Scientist: The target is an NT5C-type 5' nucleotidase from Thermoanaerobacterium, and the starting design is a 73-residue minibinder.

Target sequence: MINIMYFSGKVKDLRKFTNILTNVKGKLICCDIDNTLADVNTQLKKAGYDISKYPNPVLDQDFWTSYEALQMFIKAQKIKNTCKILDVLEELGADIFFATSRDIKLKQLTRKWIDKQGIWNFHEIYFTVSKHILEADVYVEDDPEQISKLLSLGKPVLIPSWQYNQGFDNENAIYFNI

Starting design: VEDEDYRFVFIRAPTREELEEAVEEVEEEAERRAERRRRRGEPPVIRIQFFTRGGNPFAIVIYPATEEDEEEE

Where do they meet?

Colleague: Along the target's strand from Asn3 to Gly9, and on neighboring helices that carry Leu14, Phe17, Val88, Glu91 and Leu92. The binder's first strand pairs with the target strand through backbone hydrogen bonds. All structures and binding effects here are predicted by computation, not measured in a laboratory.

Scientist: What does mutating the binder's loop residue Pro14 to Leu do?

Colleague: Predicted affinity is about unchanged, so proline stays. Either residue rests against target Met1. Elsewhere, binder Arg53 gains contacts with target Lys25 and Leu92, while binder Phe58 loses its contact with that leucine.

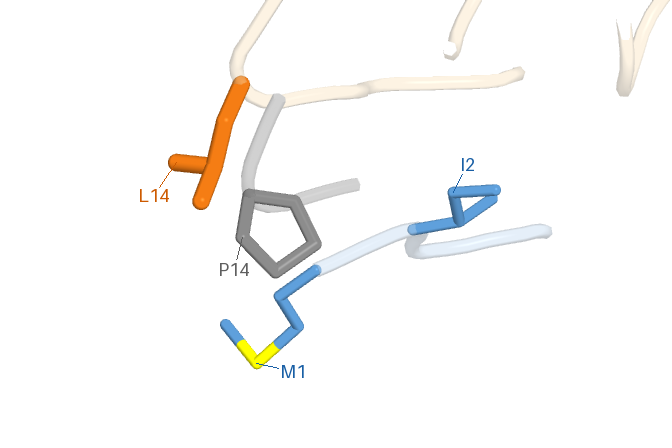
Pro14 to Leu beside target Met1 and Ile2, with the old side chain gray, the new one orange and target residues blue. The close-ups each come from a single predicted structure, whose polar contacts are dashed; the text follows the consensus of the predictions, so the two can differ.

Scientist: And Glu70 to Ala, in the binder's second helix?

Colleague: It is predicted to boost binding, giving the best design so far. The glutamate only grazes target Asn177, and alanine has no steady target contact, so the contacts don't explain the gain.

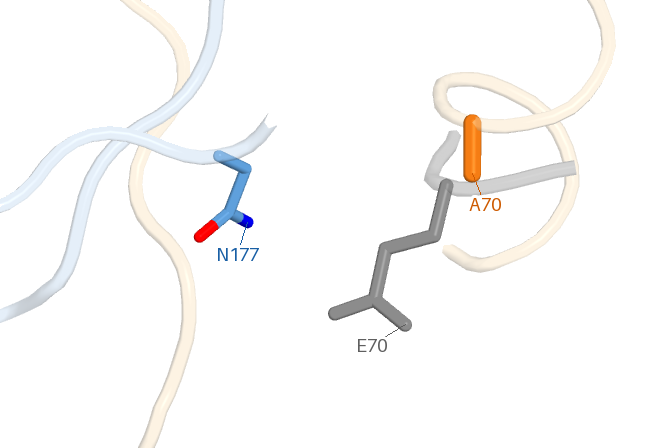
Glu70 to Ala, with target Asn177.

Scientist: What about Glu4 to Gln, in the binder's opening loop?

Colleague: Predicted affinity decreases, and the mutation is dropped. Both residues make the same backbone hydrogen bond with target Val11. The lost negative charge may matter, but no contact shows how.

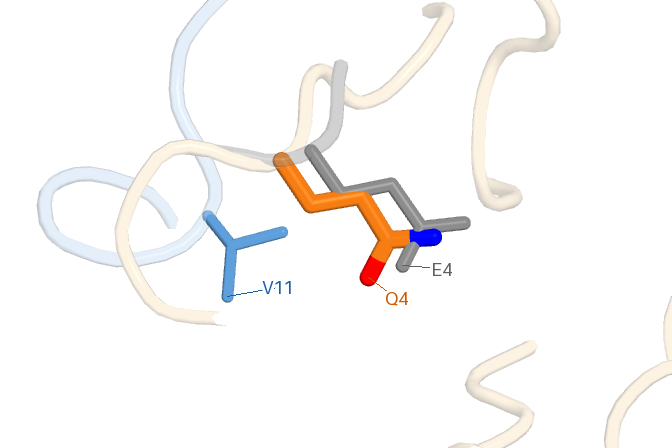
Glu4 to Gln, with target Val11.

Scientist: How does Arg12 to Asn fare, in the binder's first strand?

Colleague: It underperforms the best design so far in silico. The backbone bond to target Asn3 survives, but a salt bridge to target Glu91 becomes a neutral hydrogen bond. The charge pair probably outweighs the contacts gained elsewhere, and arginine stays.

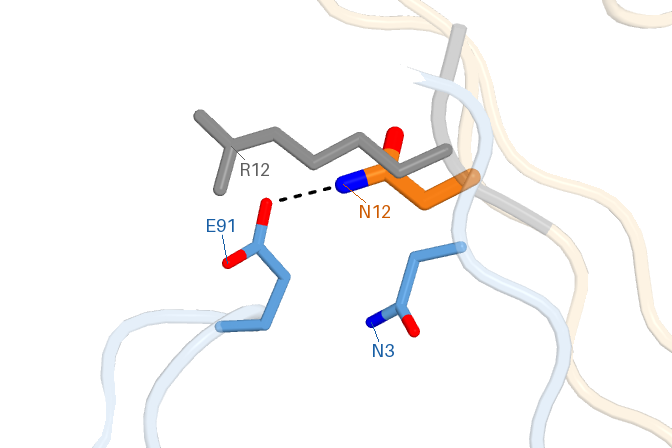
Arg12 to Asn, with target Asn3 and Glu91.

Scientist: Suppose the binder takes Phe8 to Leu and Ala13 to Asp in that strand, plus Ile46 to Val in a loop?

Colleague: Predicted affinity decreases sharply, and none is kept. The binder can no longer be placed reliably. Its Phe8 had nestled among target Phe7, Leu14, Phe17 and Leu21, whereas its Ala13 only brushed the target and its Ile46 made no steady contact. Disturbing that hydrophobic cluster is plausible, but aspartate also suits strands poorly, and the effects can't be separated.

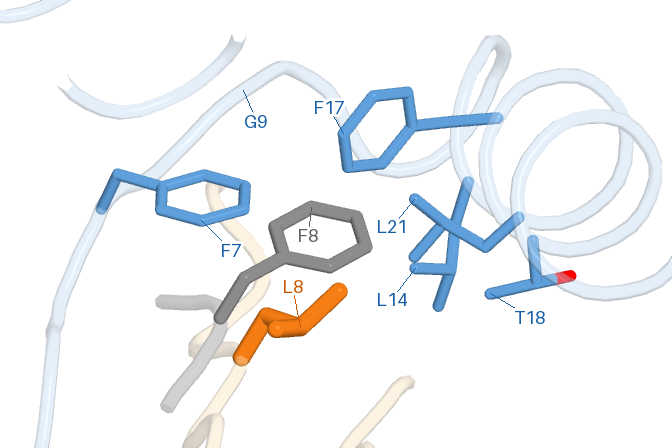
Phe8 to Leu, with target Phe7, Gly9, Leu14, Phe17, Thr18 and Leu21.

Scientist: And binder Val9 to Tyr, in the same strand?

Colleague: It is predicted to diminish binding greatly, with no dependable bound arrangement. Valine, which stays, lies against target Tyr6. A large aromatic ring may not fit there while the strands remain paired.

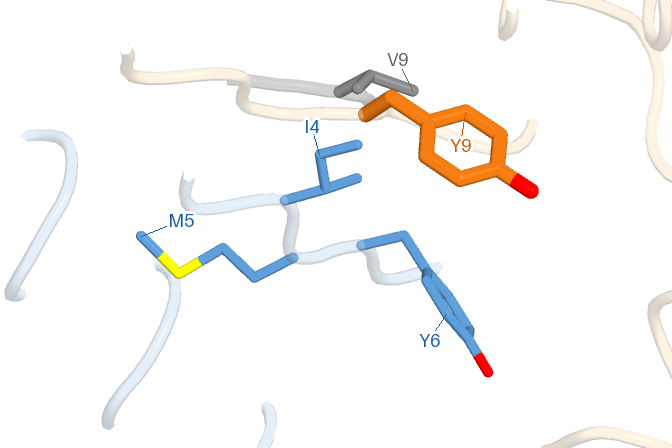
Val9 to Tyr, with target Ile4, Met5 and Tyr6.

Scientist: What about binder Phe8 to Met together with Val9 to Ala?

Colleague: Predicted affinity increases, and both carry forward. Methionine keeps the backbone bond to target Phe7 and touches target Phe7, Phe17 and Leu21, though not Leu14. Alanine still meets target Tyr6, and binder Arg12 adds a hydrogen bond to target Asn3. A flexible hydrophobic chain beside a small one may let the strands settle together, but neither mutation can claim the credit alone.

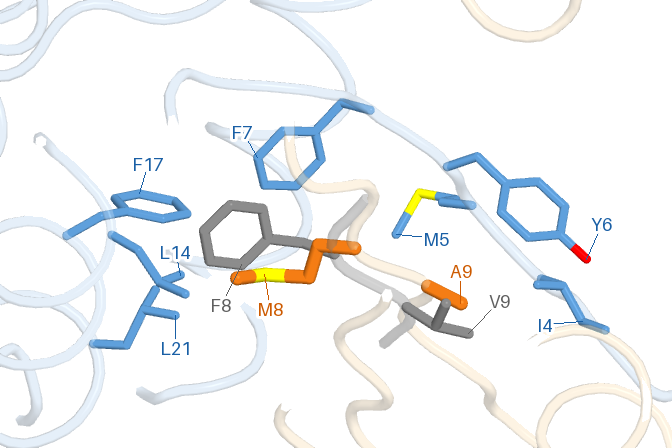
Phe8 to Met and Val9 to Ala, with target residues including Tyr6, Phe7, Leu14, Phe17 and Leu21.

Scientist: What if that new Met8 goes to Gln?

Colleague: The design underperforms badly in silico, so methionine stays. Glutamine keeps the backbone bond and sits in the same patch, trading target Leu21 for Leu14, while binder Arg12 loses its added hydrogen bond. Glutamine and methionine are similar in size, so the likely cost is burying a polar amide among hydrophobic groups.

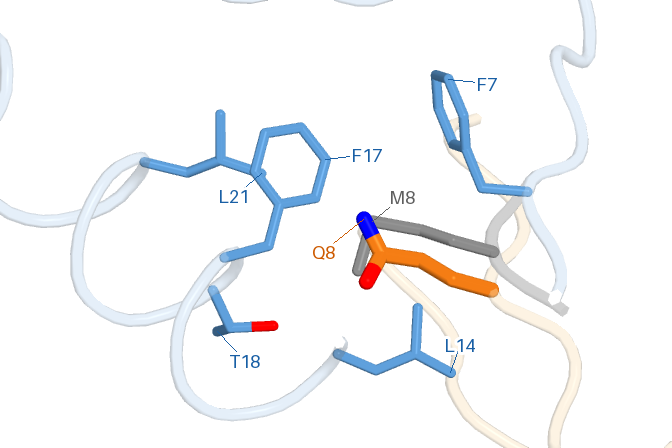
Met8 to Gln, with target Phe7, Leu14, Phe17, Thr18 and Leu21.

Scientist: And Asp5 to Pro, in the binder's opening loop?

Colleague: That is predicted to boost binding and becomes the best design so far. Aspartate had a salt bridge to target Lys10 and a hydrogen bond to target Asn177; proline merely skims target Gly9. Binder Glu4 also loses its backbone bond, and binder Tyr6 some packing. However, binder Met8, Phe10 and Arg12 gain contact with target Leu14, Leu92 and Glu91, respectively. Proline restricts the backbone, which may seat the following strand better.

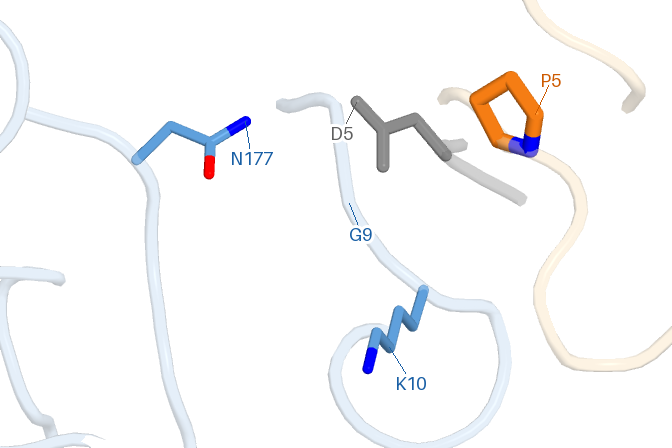
Asp5 to Pro, with target Gly9, Lys10 and Asn177.

Scientist: How about Asp3 to Asn and Glu4 to Gln in that loop, with Phe58 to Tyr in the binder's third strand?

Colleague: This design outperforms the best so far in silico, and all three are kept. Tyrosine retains the contact with target Leu92 and now touches and hydrogen-bonds to target Glu91. The two loop residues remain peripheral, and binder Glu73 loses some contacts. The added hydroxyl is a plausible cause, especially as Glu4 to Gln alone was unfavorable earlier, but its effect isn't isolated.

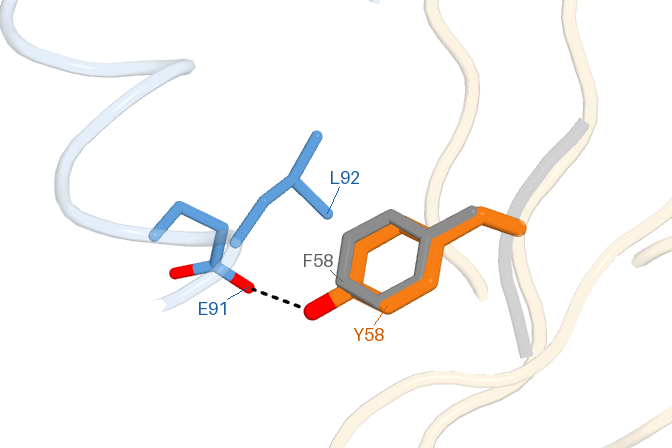
Phe58 to Tyr, with target Glu91 and Leu92.

Scientist: What of Ile62 to Leu in the binder's third strand, with Ala65 to Ile in the loop beyond?

Colleague: Predicted affinity decreases, and neither is kept. Binder Ile62 touches target Leu14 and Arg15, while leucine reaches only the former. Binder position 65 goes from no steady contact to grazing target Ser8. Binder Met8 loses target Thr18, and binder Ala22 loses target Ile2. Either mutation could be loosening the packing.

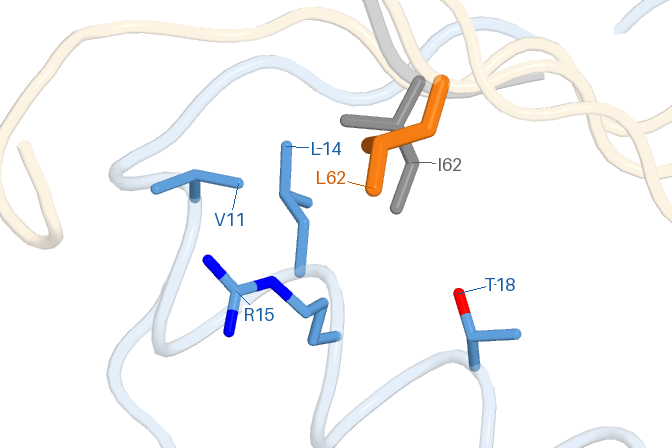
Ile62 to Leu, with target Val11, Leu14, Arg15 and Thr18.

Scientist: And the binder's loop residue Pro14 to Asp?

Colleague: Predicted binding holds about level, so proline remains. Aspartate keeps the contact with target Met1 and adds hydrogen bonds to its backbone, and binder Glu18 bonds there too. At a chain end, such bonds may simply replace bonds to water.

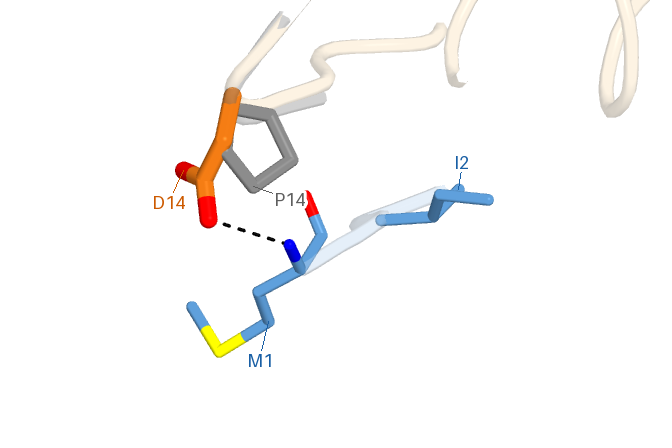
Pro14 to Asp, with target Met1 and Ile2.

Scientist: What happens with Ala9 to Phe and Phe10 to Trp in the binder's first strand, plus Arg53 to His in its second?

Colleague: They are predicted to diminish binding severely, and all are dropped. No reliable complex emerges. Previously, binder Ala9 met target Tyr6, binder Phe10 fitted against target Met5, Val88 and Leu92, and binder Arg53 reached target Thr22, Lys25 and Leu92. Crowding at position 9 would echo the tyrosine result, though any of the three could contribute.

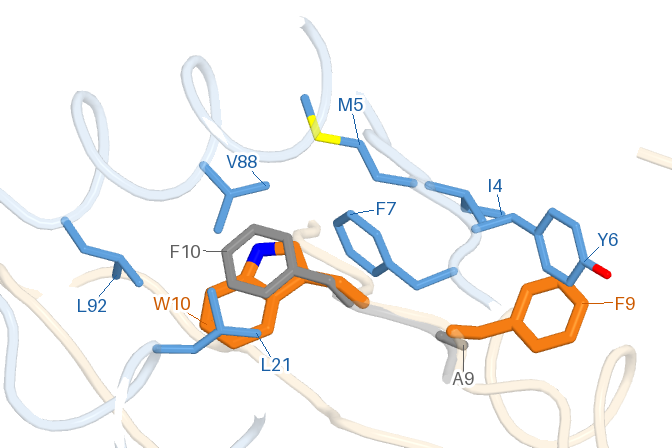
Phe10 to Trp and Ala9 to Phe, with target residues including Met5, Tyr6, Val88 and Leu92.

Scientist: And binder Arg12 to Phe, with Arg47 to Ala in the second strand and Glu73 to Val at the tail?

Colleague: The combination underperforms in silico and is set aside. Phenylalanine keeps the backbone bond to target Asn3 and touches target Glu91, but cannot form the salt bridge. Valine loses a hydrogen bond to target Ser8. Alanine removes a positive charge near target Arg15, but any relief from repulsion appears too small to compensate.

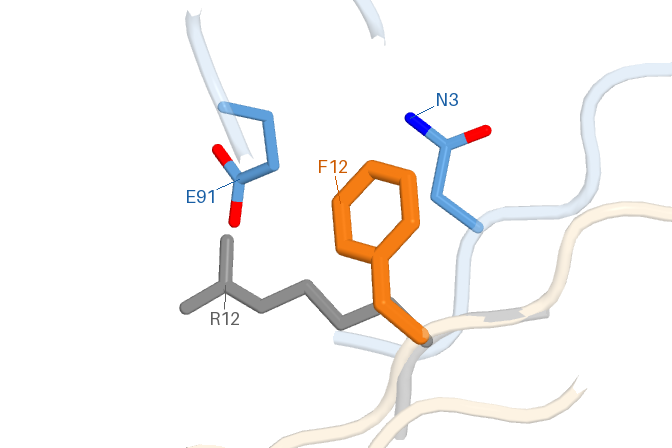
Arg12 to Phe, with target Asn3 and Glu91.

Scientist: What does the binder's loop mutation Ala65 to Ile do alone?

Colleague: Predicted affinity decreases, so alanine stays. Isoleucine again just brushes target Ser8, while binder Met8, Ala22 and Ile62 lose target Thr18, Ile2 and Arg15, respectively. The added bulk may shift the binder. This could also account for the earlier paired result, so Ile62 to Leu isn't necessarily harmful.

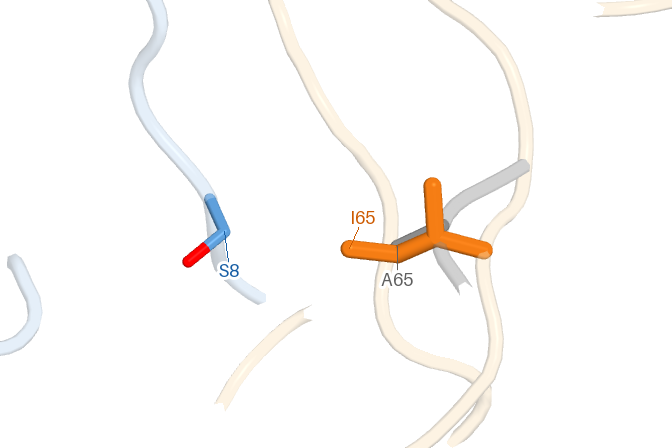
Ala65 to Ile, with target Ser8.

Scientist: Which design is best overall?

Colleague: The one combining Asp3 to Asn, Glu4 to Gln, Asp5 to Pro, Phe8 to Met, Val9 to Ala, Phe58 to Tyr and Glu70 to Ala. It far outperforms the start in silico, with a confidently predicted interface.

Final design: VENQPYRMAFIRAPTREELEEAVEEVEEEAERRAERRRRRGEPPVIRIQFFTRGGNPYAIVIYPATEEDAEEE

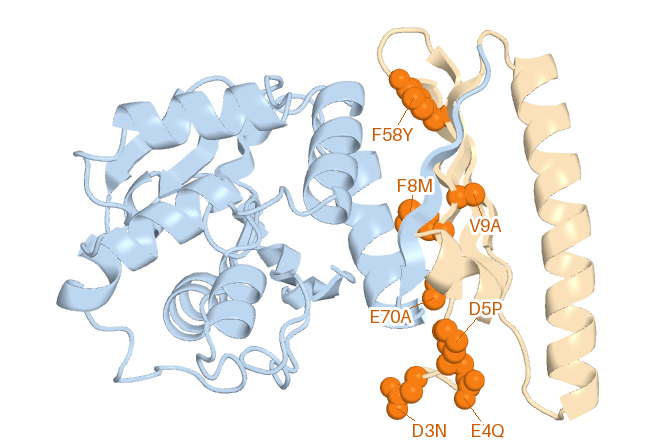
The final complex, with the target pale blue, the binder pale orange and side chains that differ from the start as orange spheres.

Scientist: So what does this target want from a binder?

Colleague: The predictions favor a strand whose positions 6, 8, 10 and 12 pair with the backbone of target Gly9, Phe7, Met5 and Asn3. On the binder, they favor hydrophobic methionine at 8, a small residue at 9, phenylalanine retained at 10, and arginine at 12 to pair with target Glu91. Around that core, binder Tyr58 also bonds to that glutamate, and binder Ile60 and Ile62 cover the target helix running through Leu14 and Leu21. Proline at binder position 5 and alanine at 70 are favored despite little direct contact.

The predictions argue against a polar amide at binder position 8, an aromatic ring at 9, losing the positive charge at 12, and isoleucine at 65. Extra hydrogen bonds at the edge, as at position 14, bring no clear predicted gain.